# Nanobody variants against a Nudix hydrolase domain-containing protein

The target is a Nudix hydrolase domain-containing protein from Alphaproteobacteria.

Target sequence: MTGGPTTEAFHGAKVAILSGDSVVSLLRDDRPDIPWPGWWDLPGGGREGTESPEDTVIREVREETGLILAADRLFHRAAYDLPNGRGIFFAARWPGLRDADLALGEEGRRLILMPVTDFLSRPDVIPHFQDRLRRALG

Starting nanobody, numbered sequentially along the chain: QVQLVESGGGLVQPGGSLRLSCAASGFTFSEAELTWVRQAPGKGPEWIAVIVGDRPFPRTDSTKGRFTISRDNAKNTLYLQMTSLKPEDTALYYCAKYEEHDDKTVYRGPGTQVTVSS

Modelled complex:
């Protein structure tokens, strides 16, 4: 089991899955009762049970994109201390992905391979993920 | 312990202006993602605007161009400047702190009532 059960303290994890010059991006639902409605986001979410950060992001990627992300694709891991706990930010390389390989789950309105230059510059991408992706690409 | 306390609400005529304040404590204020949310009678919550660091991100629909979110880190206070108020802006306004990995409100204040009526 990659990442197995852990006592590492964290609240959730996100991953920038890079394919060439593009990143897997999810357009959030445009609902009035959630933060960042209709903004571009990355796959990921909250920890369940005793999951490792890797297991959290692998589970969320499967649920949100249909992709089965192998842990050995992860090349970047950074922790961010938030007022309420830690978030883990991953980056992964997955060459050869196409839009047809993505399957939108039950959350979100669109799922695409967005050019990285667009992701980093658009005014409607969640800004802390722009900052974290820049650091990962360093 | 996280605390958020709103103030500055009241009765105002249509077309008027109002500035709401949210005094915050119990967390690192300058780093927090903070939002204003409103809830009109009989309706669900409506996300008004978020501020991340010192960058504001207003909601684009019913309040676009009329409401401005800002913060004063020296006073640990979040603001909502409202202009051109309309009767449909009547609601309970509260500030909230969300987790980036969870869409549910993590912490909120009790709110301050804004009533727009002639």
């Amino acid at each position: 089991m990659t990442g197995g059960p852990t006592t590492e303290a964290f609240h959730g994890a996100k991953v920038a899955i890079l394919s060439g010059d593009s990143v897997v991006s999810l357009l959030r639902d445009d609902r009035p009762d959630i933060p960042w409605p209709g903004w571009w986001d990355l796959p990921g979410g909250g920890r369940e049970g005793t999951e490792s950060p890797e297991d959290t992001v692998i589970r969320e990627v499967r649920e949100e994109t249909g992709l089965i992300l192998a842990a050995d694709r992860l090349f970047h891991r950074a922790a961010y201390d938030l007022p309420n706990g830690r978030g883990i930010f991953f980056a992964a390389r997955w060459p050869g992905l196409r839009d047809a390989d993505l399957a939108l789950g039950e959350e979100g309105r669109r799922l695409i391979l967005m050019p990285v230059t667009d992701f980093l510059s658009r005014p409607d991408v969640i800004p802390h993920f722009q900052d974290r992706l820049r650091r990962a690409l360093g | 312990q996280v605390q958020l306390v709103e103030s500055g609400g009241g009765l105002v005529q249509p077309g008027g202006s109002l500035r709401l304040s949210c005094a915050a404590s119990g967390f690192t204020f300058s780093e927090a993602e903070l939002t204003w949310v409103r809830q009109a009678p009989g309706k669900g919550p409506e996300w008004i605007a978020v501020i991340v660091g010192d960058r504001p991100f207003p909601r684009t629909d019913s309040t676009k161009g009329r409401f401005t979110i800002s913060r004063d880190n020296a006073k640990n206070t979040l603001y909502l400047q409202m202009t051109s108020l309309k009767p449909e802006d009547t609601a309970l306004y509260y500030c909230a702190k969300y987790e980036e990995h969870d869409d549910k409100t993590v912490y909120r204040g009790p709110g301050t009532q804004v009533t727009v009526s002639s």

All structures here are computer models of the complex, and all outcomes are predicted from them rather than measured.

## Step 1: glutamate 33 to tryptophan, tyrosine 107 to valine

These replacements fall in CDR1 and CDR3 of the starting nanobody, the first reference, whose placement is too uncertain to assign contacts. The variant comes out about level in the prediction. It also lacks a reliable pose, and the reference stays.

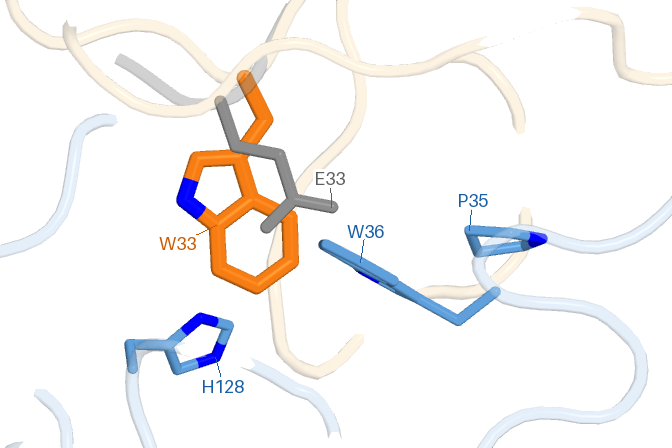
Glutamate 33 to tryptophan, with the old side chain gray, the new one orange, and target Pro35, Trp36 and His128 blue. The close-ups each come from a single predicted structure, whose polar contacts are dashed; the discussion ignores those that don't recur across predictions.

## Step 2: phenylalanine 57 to tyrosine

Binder Phe57, in CDR2 and without known partners, gains a hydroxyl. Predicted binding is essentially unchanged. The docking remains unresolved, and phenylalanine is kept.

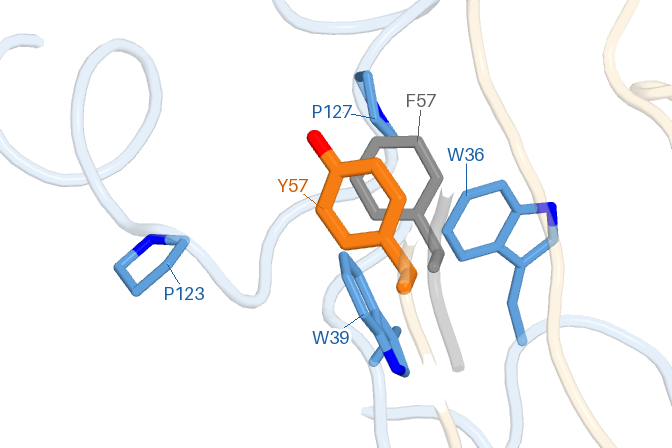
Phenylalanine 57 to tyrosine, with target Trp36, Trp39 and Pro127.

## Step 3: histidine 101 to aspartate

An acid replaces the binder's CDR3 residue His101, whose contacts are likewise undefined. By the score, the designs roughly tie. No dependable pose emerges, and the reference stands.

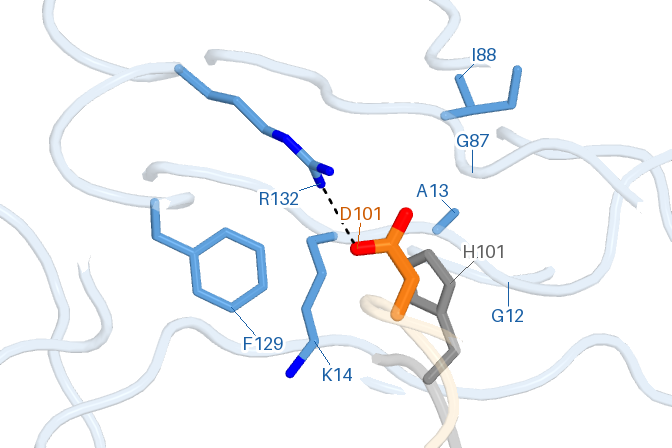
Histidine 101 to aspartate, with target Lys14, Phe129 and Arg132.

## Step 4: valine 52 to asparagine, arginine 55 to tryptophan

Binder Val52 and Arg55 lie in CDR2, with no assignable contacts. The variant is expected to be a weaker binder and is dropped. Without a trustworthy pose, the cause stays open.

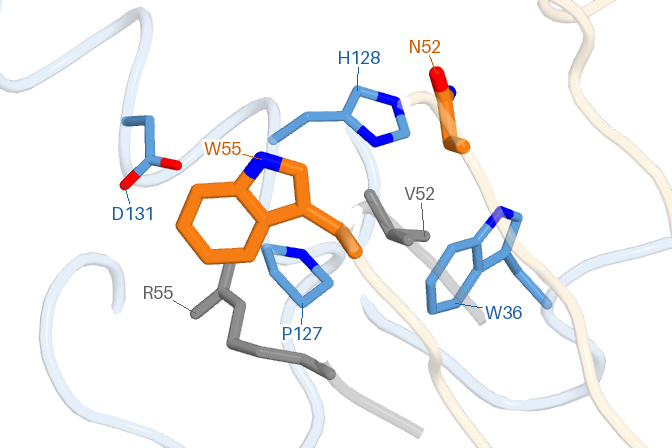
Valine 52 to asparagine and arginine 55 to tryptophan, with target Trp36, His128 and Asp131.

## Step 5: glutamate 100 to isoleucine

Binder Glu100, a charged CDR3 residue with no established partners, becomes a branched hydrophobe. This variant is predicted to bind far more tightly and becomes the reference. A definite pose appears, with Ile100 against target Ile126, His128 and Phe129. This largely nonpolar patch probably accepts a hydrocarbon much more readily than a carboxylate, which is costly to strip of water.

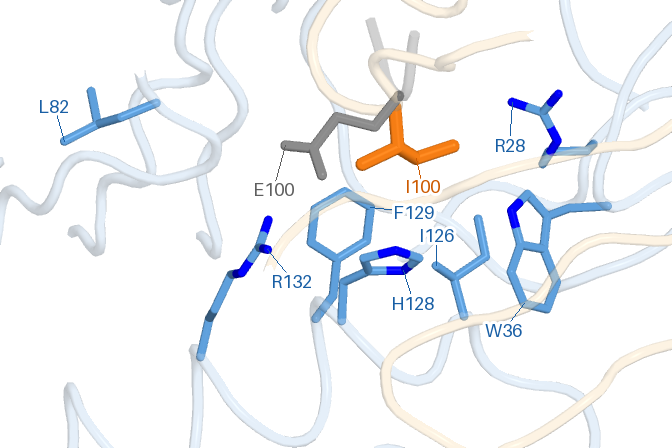
Glutamate 100 to isoleucine, with target Ile126, His128 and Phe129.

## Step 6: glutamate 33 to glutamine, aspartate 102 to glycine

Binder Glu33 hydrogen-bonds to target Trp36 and His128. Asp102, in CDR3, touches target His11 and bonds to the backbone of target Gly46. The pair comes out far behind in the prediction and is discarded. The pose becomes uncertain, perhaps because glutamine accepts hydrogen bonds less strongly or because glycine loosens the loop.

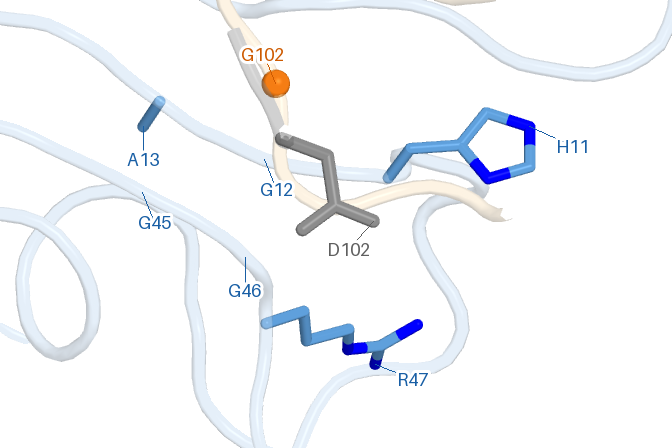
Aspartate 102 to glycine, overlaid on the reference pose, with target His11 and Gly46.

## Step 7: phenylalanine 57 to isoleucine, histidine 101 to aspartate

Binder Phe57 rests on target Trp36, Trp39 and Pro127. Binder His101 lies among target Gly12, Ala13, Lys14, Gly87 and Phe129, hydrogen-bonding to target Arg132. The variant is inferior by the score and is set aside.

Ile57 no longer reaches target Pro127. Asp101 forms a salt bridge with target Arg132 but gives up much of histidine's packing. Losing the rings plausibly costs more than the charge pair returns.

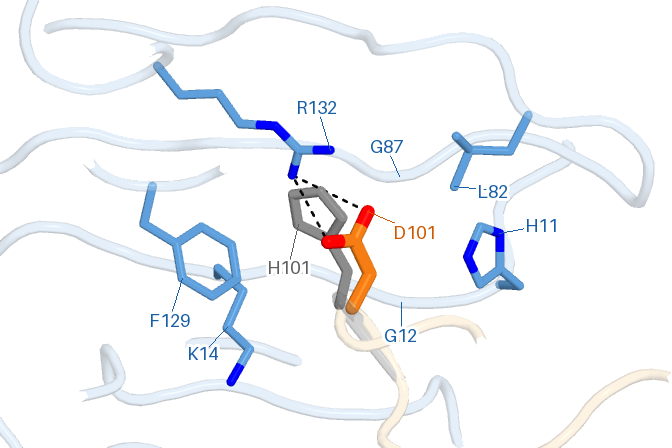
Histidine 101 to aspartate, with target Gly12, Gly87 and Arg132.

## Step 8: isoleucine 100 to lysine, histidine 101 to glutamine

Binder Ile100 covers the patch around target Ile126, while binder His101 fills the pocket by target Lys14. Predicted binding is much weaker, so both stay. The variant has no reliable placement. A charge on the nonpolar patch is a likely cause, though losing the histidine ring may contribute.

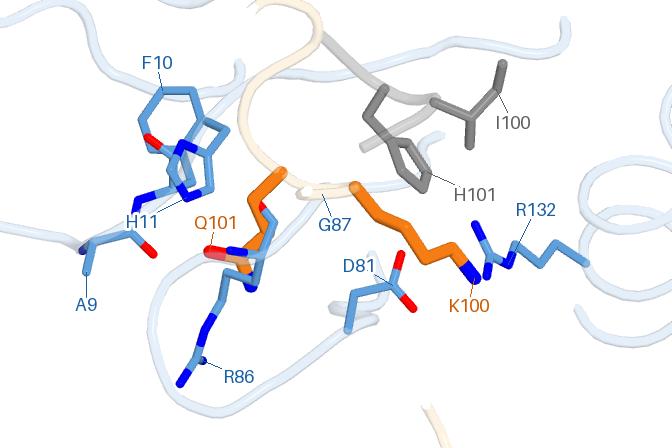
Isoleucine 100 to lysine and histidine 101 to glutamine, overlaid on the reference pose, with target His11, Gly87 and Arg132.

## Step 9: tyrosine 98 to threonine, isoleucine 100 to glutamine

In CDR3, Tyr98 leans on target Pro35, and Ile100 on target Ile126, His128 and Phe129. The result is far inferior by the score and is not kept. The docking is again unresolved, consistent with position 100 needing a hydrophobe, although the missing tyrosine could also matter.

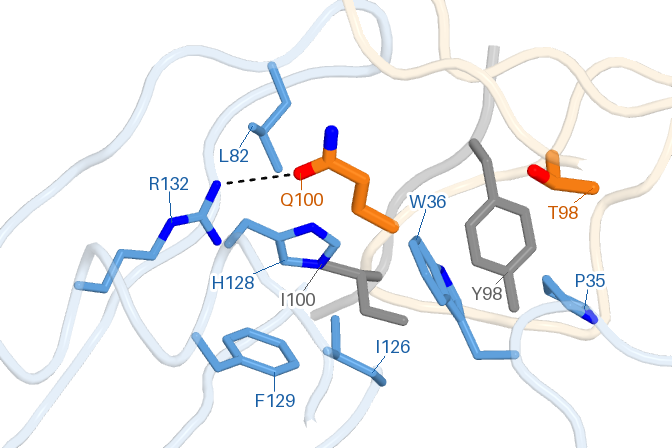
Tyrosine 98 to threonine and isoleucine 100 to glutamine, with target Pro35, Ile126 and Phe129.

## Step 10: glycine 26 to leucine, glutamate 33 to phenylalanine

In CDR1, Gly26 grazes target Pro83, and Glu33 bonds to target Trp36 and His128. A much weaker binder is expected, and the reference holds. The model no longer settles on a pose. Phenylalanine cannot supply glutamate's hydrogen bonds, and leucine may strain a backbone suited to glycine.

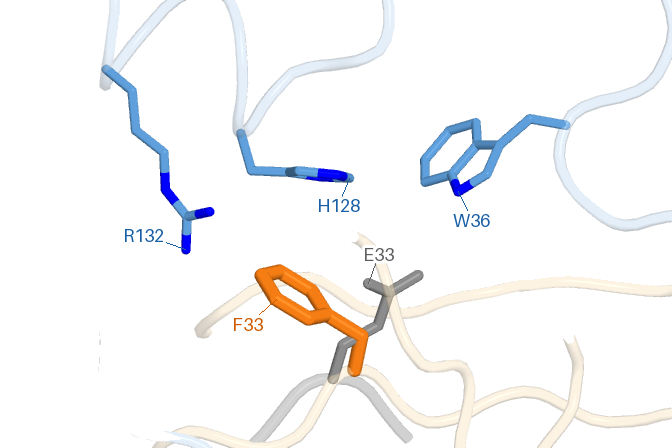
Glutamate 33 to phenylalanine, with target Trp36, His128 and Arg132.

## Step 11: histidine 101 to leucine

Binder His101, the pocket residue bonded to target Arg132, now changes alone. The variant is predicted to bind more weakly, so histidine is retained.

Leu101 reaches target Leu82 and makes a backbone hydrogen bond with target Gly46, but loses target Phe129 and Arg132. The pose shifts: binder Arg55 pairs with target Asp131, while binder Ile100 leaves target His128 and binder Asp102 leaves target Gly46. The pocket seems to prefer a flat ring to aliphatic bulk.

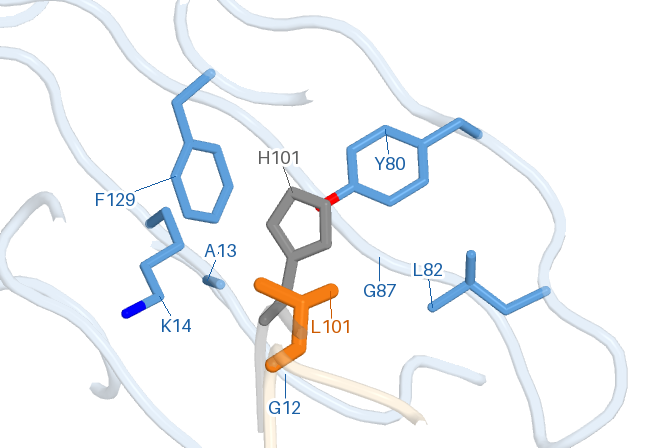
Histidine 101 to leucine, with target Lys14, Leu82 and Gly87.

## Step 12: valine 50 to threonine, aspartate 102 to glutamate

Val50, in CDR2, touches target Trp36, and binder Asp102 meets target His11 and Gly46. The prediction hardly moves, leaving the reference in place. Thr50 preserves valine's contact, while Glu102 keeps His11 but loses Gly46. That hydrogen bond therefore looks dispensable.

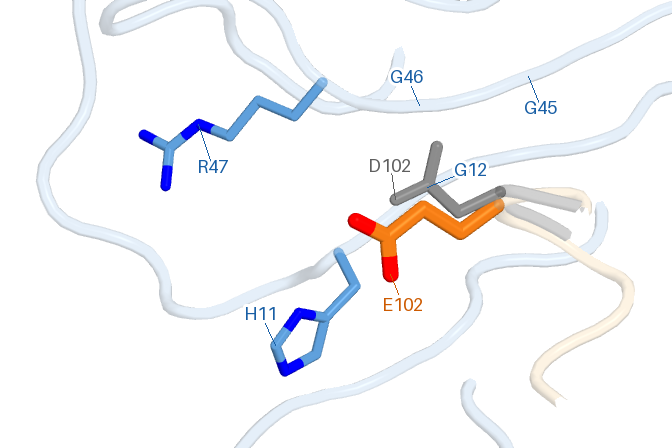
Aspartate 102 to glutamate, with target His11 and Gly46.

## Step 13: proline 58 to tyrosine, aspartate 103 to tryptophan

Pro58, in CDR2, has no consistent partner, and Asp103, in CDR3, forms a salt bridge with target Arg28. The variant comes out ahead in the prediction, and both replacements enter the reference.

Trp103 spreads across target Arg28, Pro35, Trp36, Ile126 and Phe129 and hydrogen-bonds to target Asp41, while binder Ile100 loses its Ile126 contact. Tyr58 only brushes target Trp39. The indole, offering broad packing and a hydrogen-bond donor, may suit this hollow, but neither replacement is tested alone.

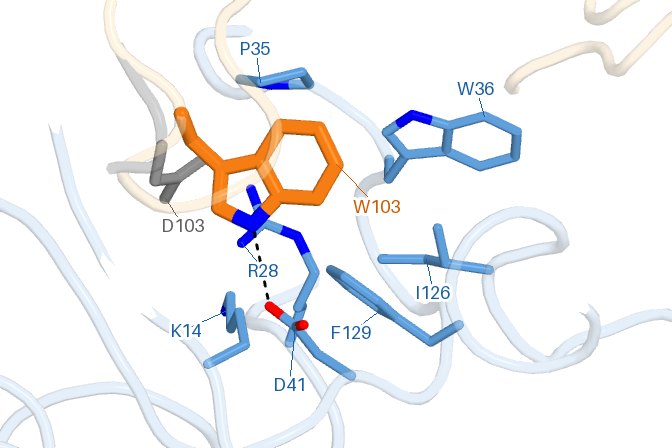
Aspartate 103 to tryptophan, with target Arg28, Trp36, Asp41 and Phe129.

## Step 14: phenylalanine 57 to arginine, glutamate 99 to asparagine

Binder Phe57 sits against target Trp36, Trp39 and Pro127, and Glu99, in CDR3, against target His11 and Leu82. By the score this pair is greatly inferior, and it is dropped. No dependable pose remains. A charge may be poorly tolerated on the nonpolar cluster, though the effect of Asn99 cannot be separated.

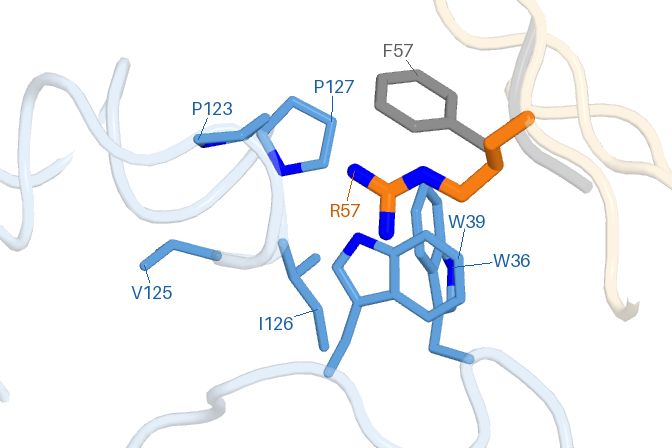
Phenylalanine 57 to arginine, overlaid on the reference pose, with target Trp36, Trp39 and Pro127.

## Step 15: phenylalanine 57 to tyrosine

The replacement from step 2 returns, with binder Phe57 now seated on target Trp36, Trp39 and Pro127. It comes out behind in the prediction, and phenylalanine stays. Tyr57 keeps the same partners, so the contacts do not explain the decline. Partly burying the hydroxyl is one possible cost.

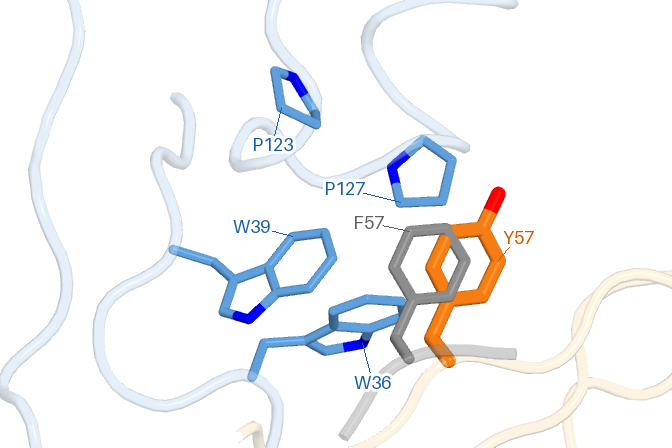
Phenylalanine 57 to tyrosine, with target Trp36, Trp39, Pro123 and Pro127.

## Step 16: alanine 32 to glycine, histidine 101 to tryptophan

Ala32, in CDR1, makes no lasting contact. Binder His101 touches target Gly12, Ala13, Lys14 and Gly87, and bonds to target Arg132 and the Gly45 backbone. The variant is expected to be a stronger binder and becomes the reference.

Trp101 retains that packing and the backbone bond, adds target Leu82 and Ile88, and lies against Arg132 instead of hydrogen-bonding to it. Binder Glu99 gains a hydrogen bond to target Asn84. A larger ring probably fills the pocket better, although Gly32, still off the interface, could act through loop shape.

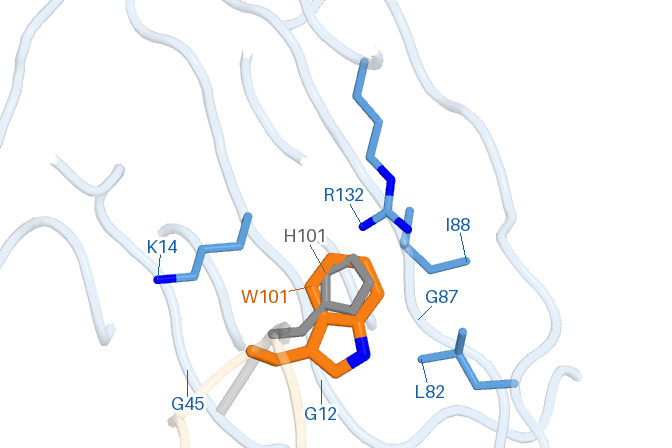
Histidine 101 to tryptophan, with target Lys14, Leu82, Ile88 and Arg132.

## The resulting design and the target's preferences

The best design overall comes from step 16. It carries Gly32, Tyr58, Ile100, Trp101 and Trp103, has a confidently modelled interface, and is predicted to bind far more tightly than the start.

Final sequence: QVQLVESGGGLVQPGGSLRLSCAASGFTFSEGELTWVRQAPGKGPEWIAVIVGDRPFYRTDSTKGRFTISRDNAKNTLYLQMTSLKPEDTALYYCAKYEIWDWKTVYRGPGTQVTVSS

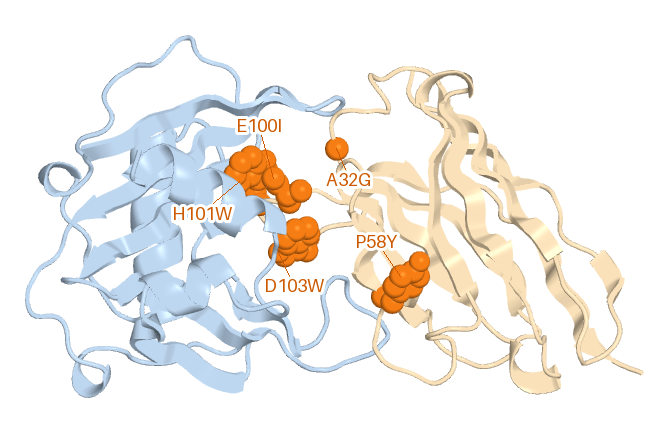
The whole complex, with the target pale blue, the binder pale orange, and side chains differing from the start as orange spheres.

The predictions favor a CDR3 with a hydrophobe at position 100 and large aromatics at 101 and 103. Ile100, which ends up against target Leu82 and His128, has the clearest support because it is introduced alone. Trp101 fills the pocket by target Lys14 and Ile88, and Trp103 combines packing with a bond to target Asp41, though each arrives with another replacement.

Around target Trp36, the models favor keeping binder Glu33 as a hydrogen-bond acceptor and binder Phe57 as a plain aromatic ring, with framework Trp47 adding packing. Binder positions 50 and 102 tolerate conservative changes. The predictions argue against polar or charged residues at 100, non-aromatic residues at 101 and a hydroxyl at 57. On the evidence of paired replacements, they also discourage giving up the acid at 33 or the ring at 57.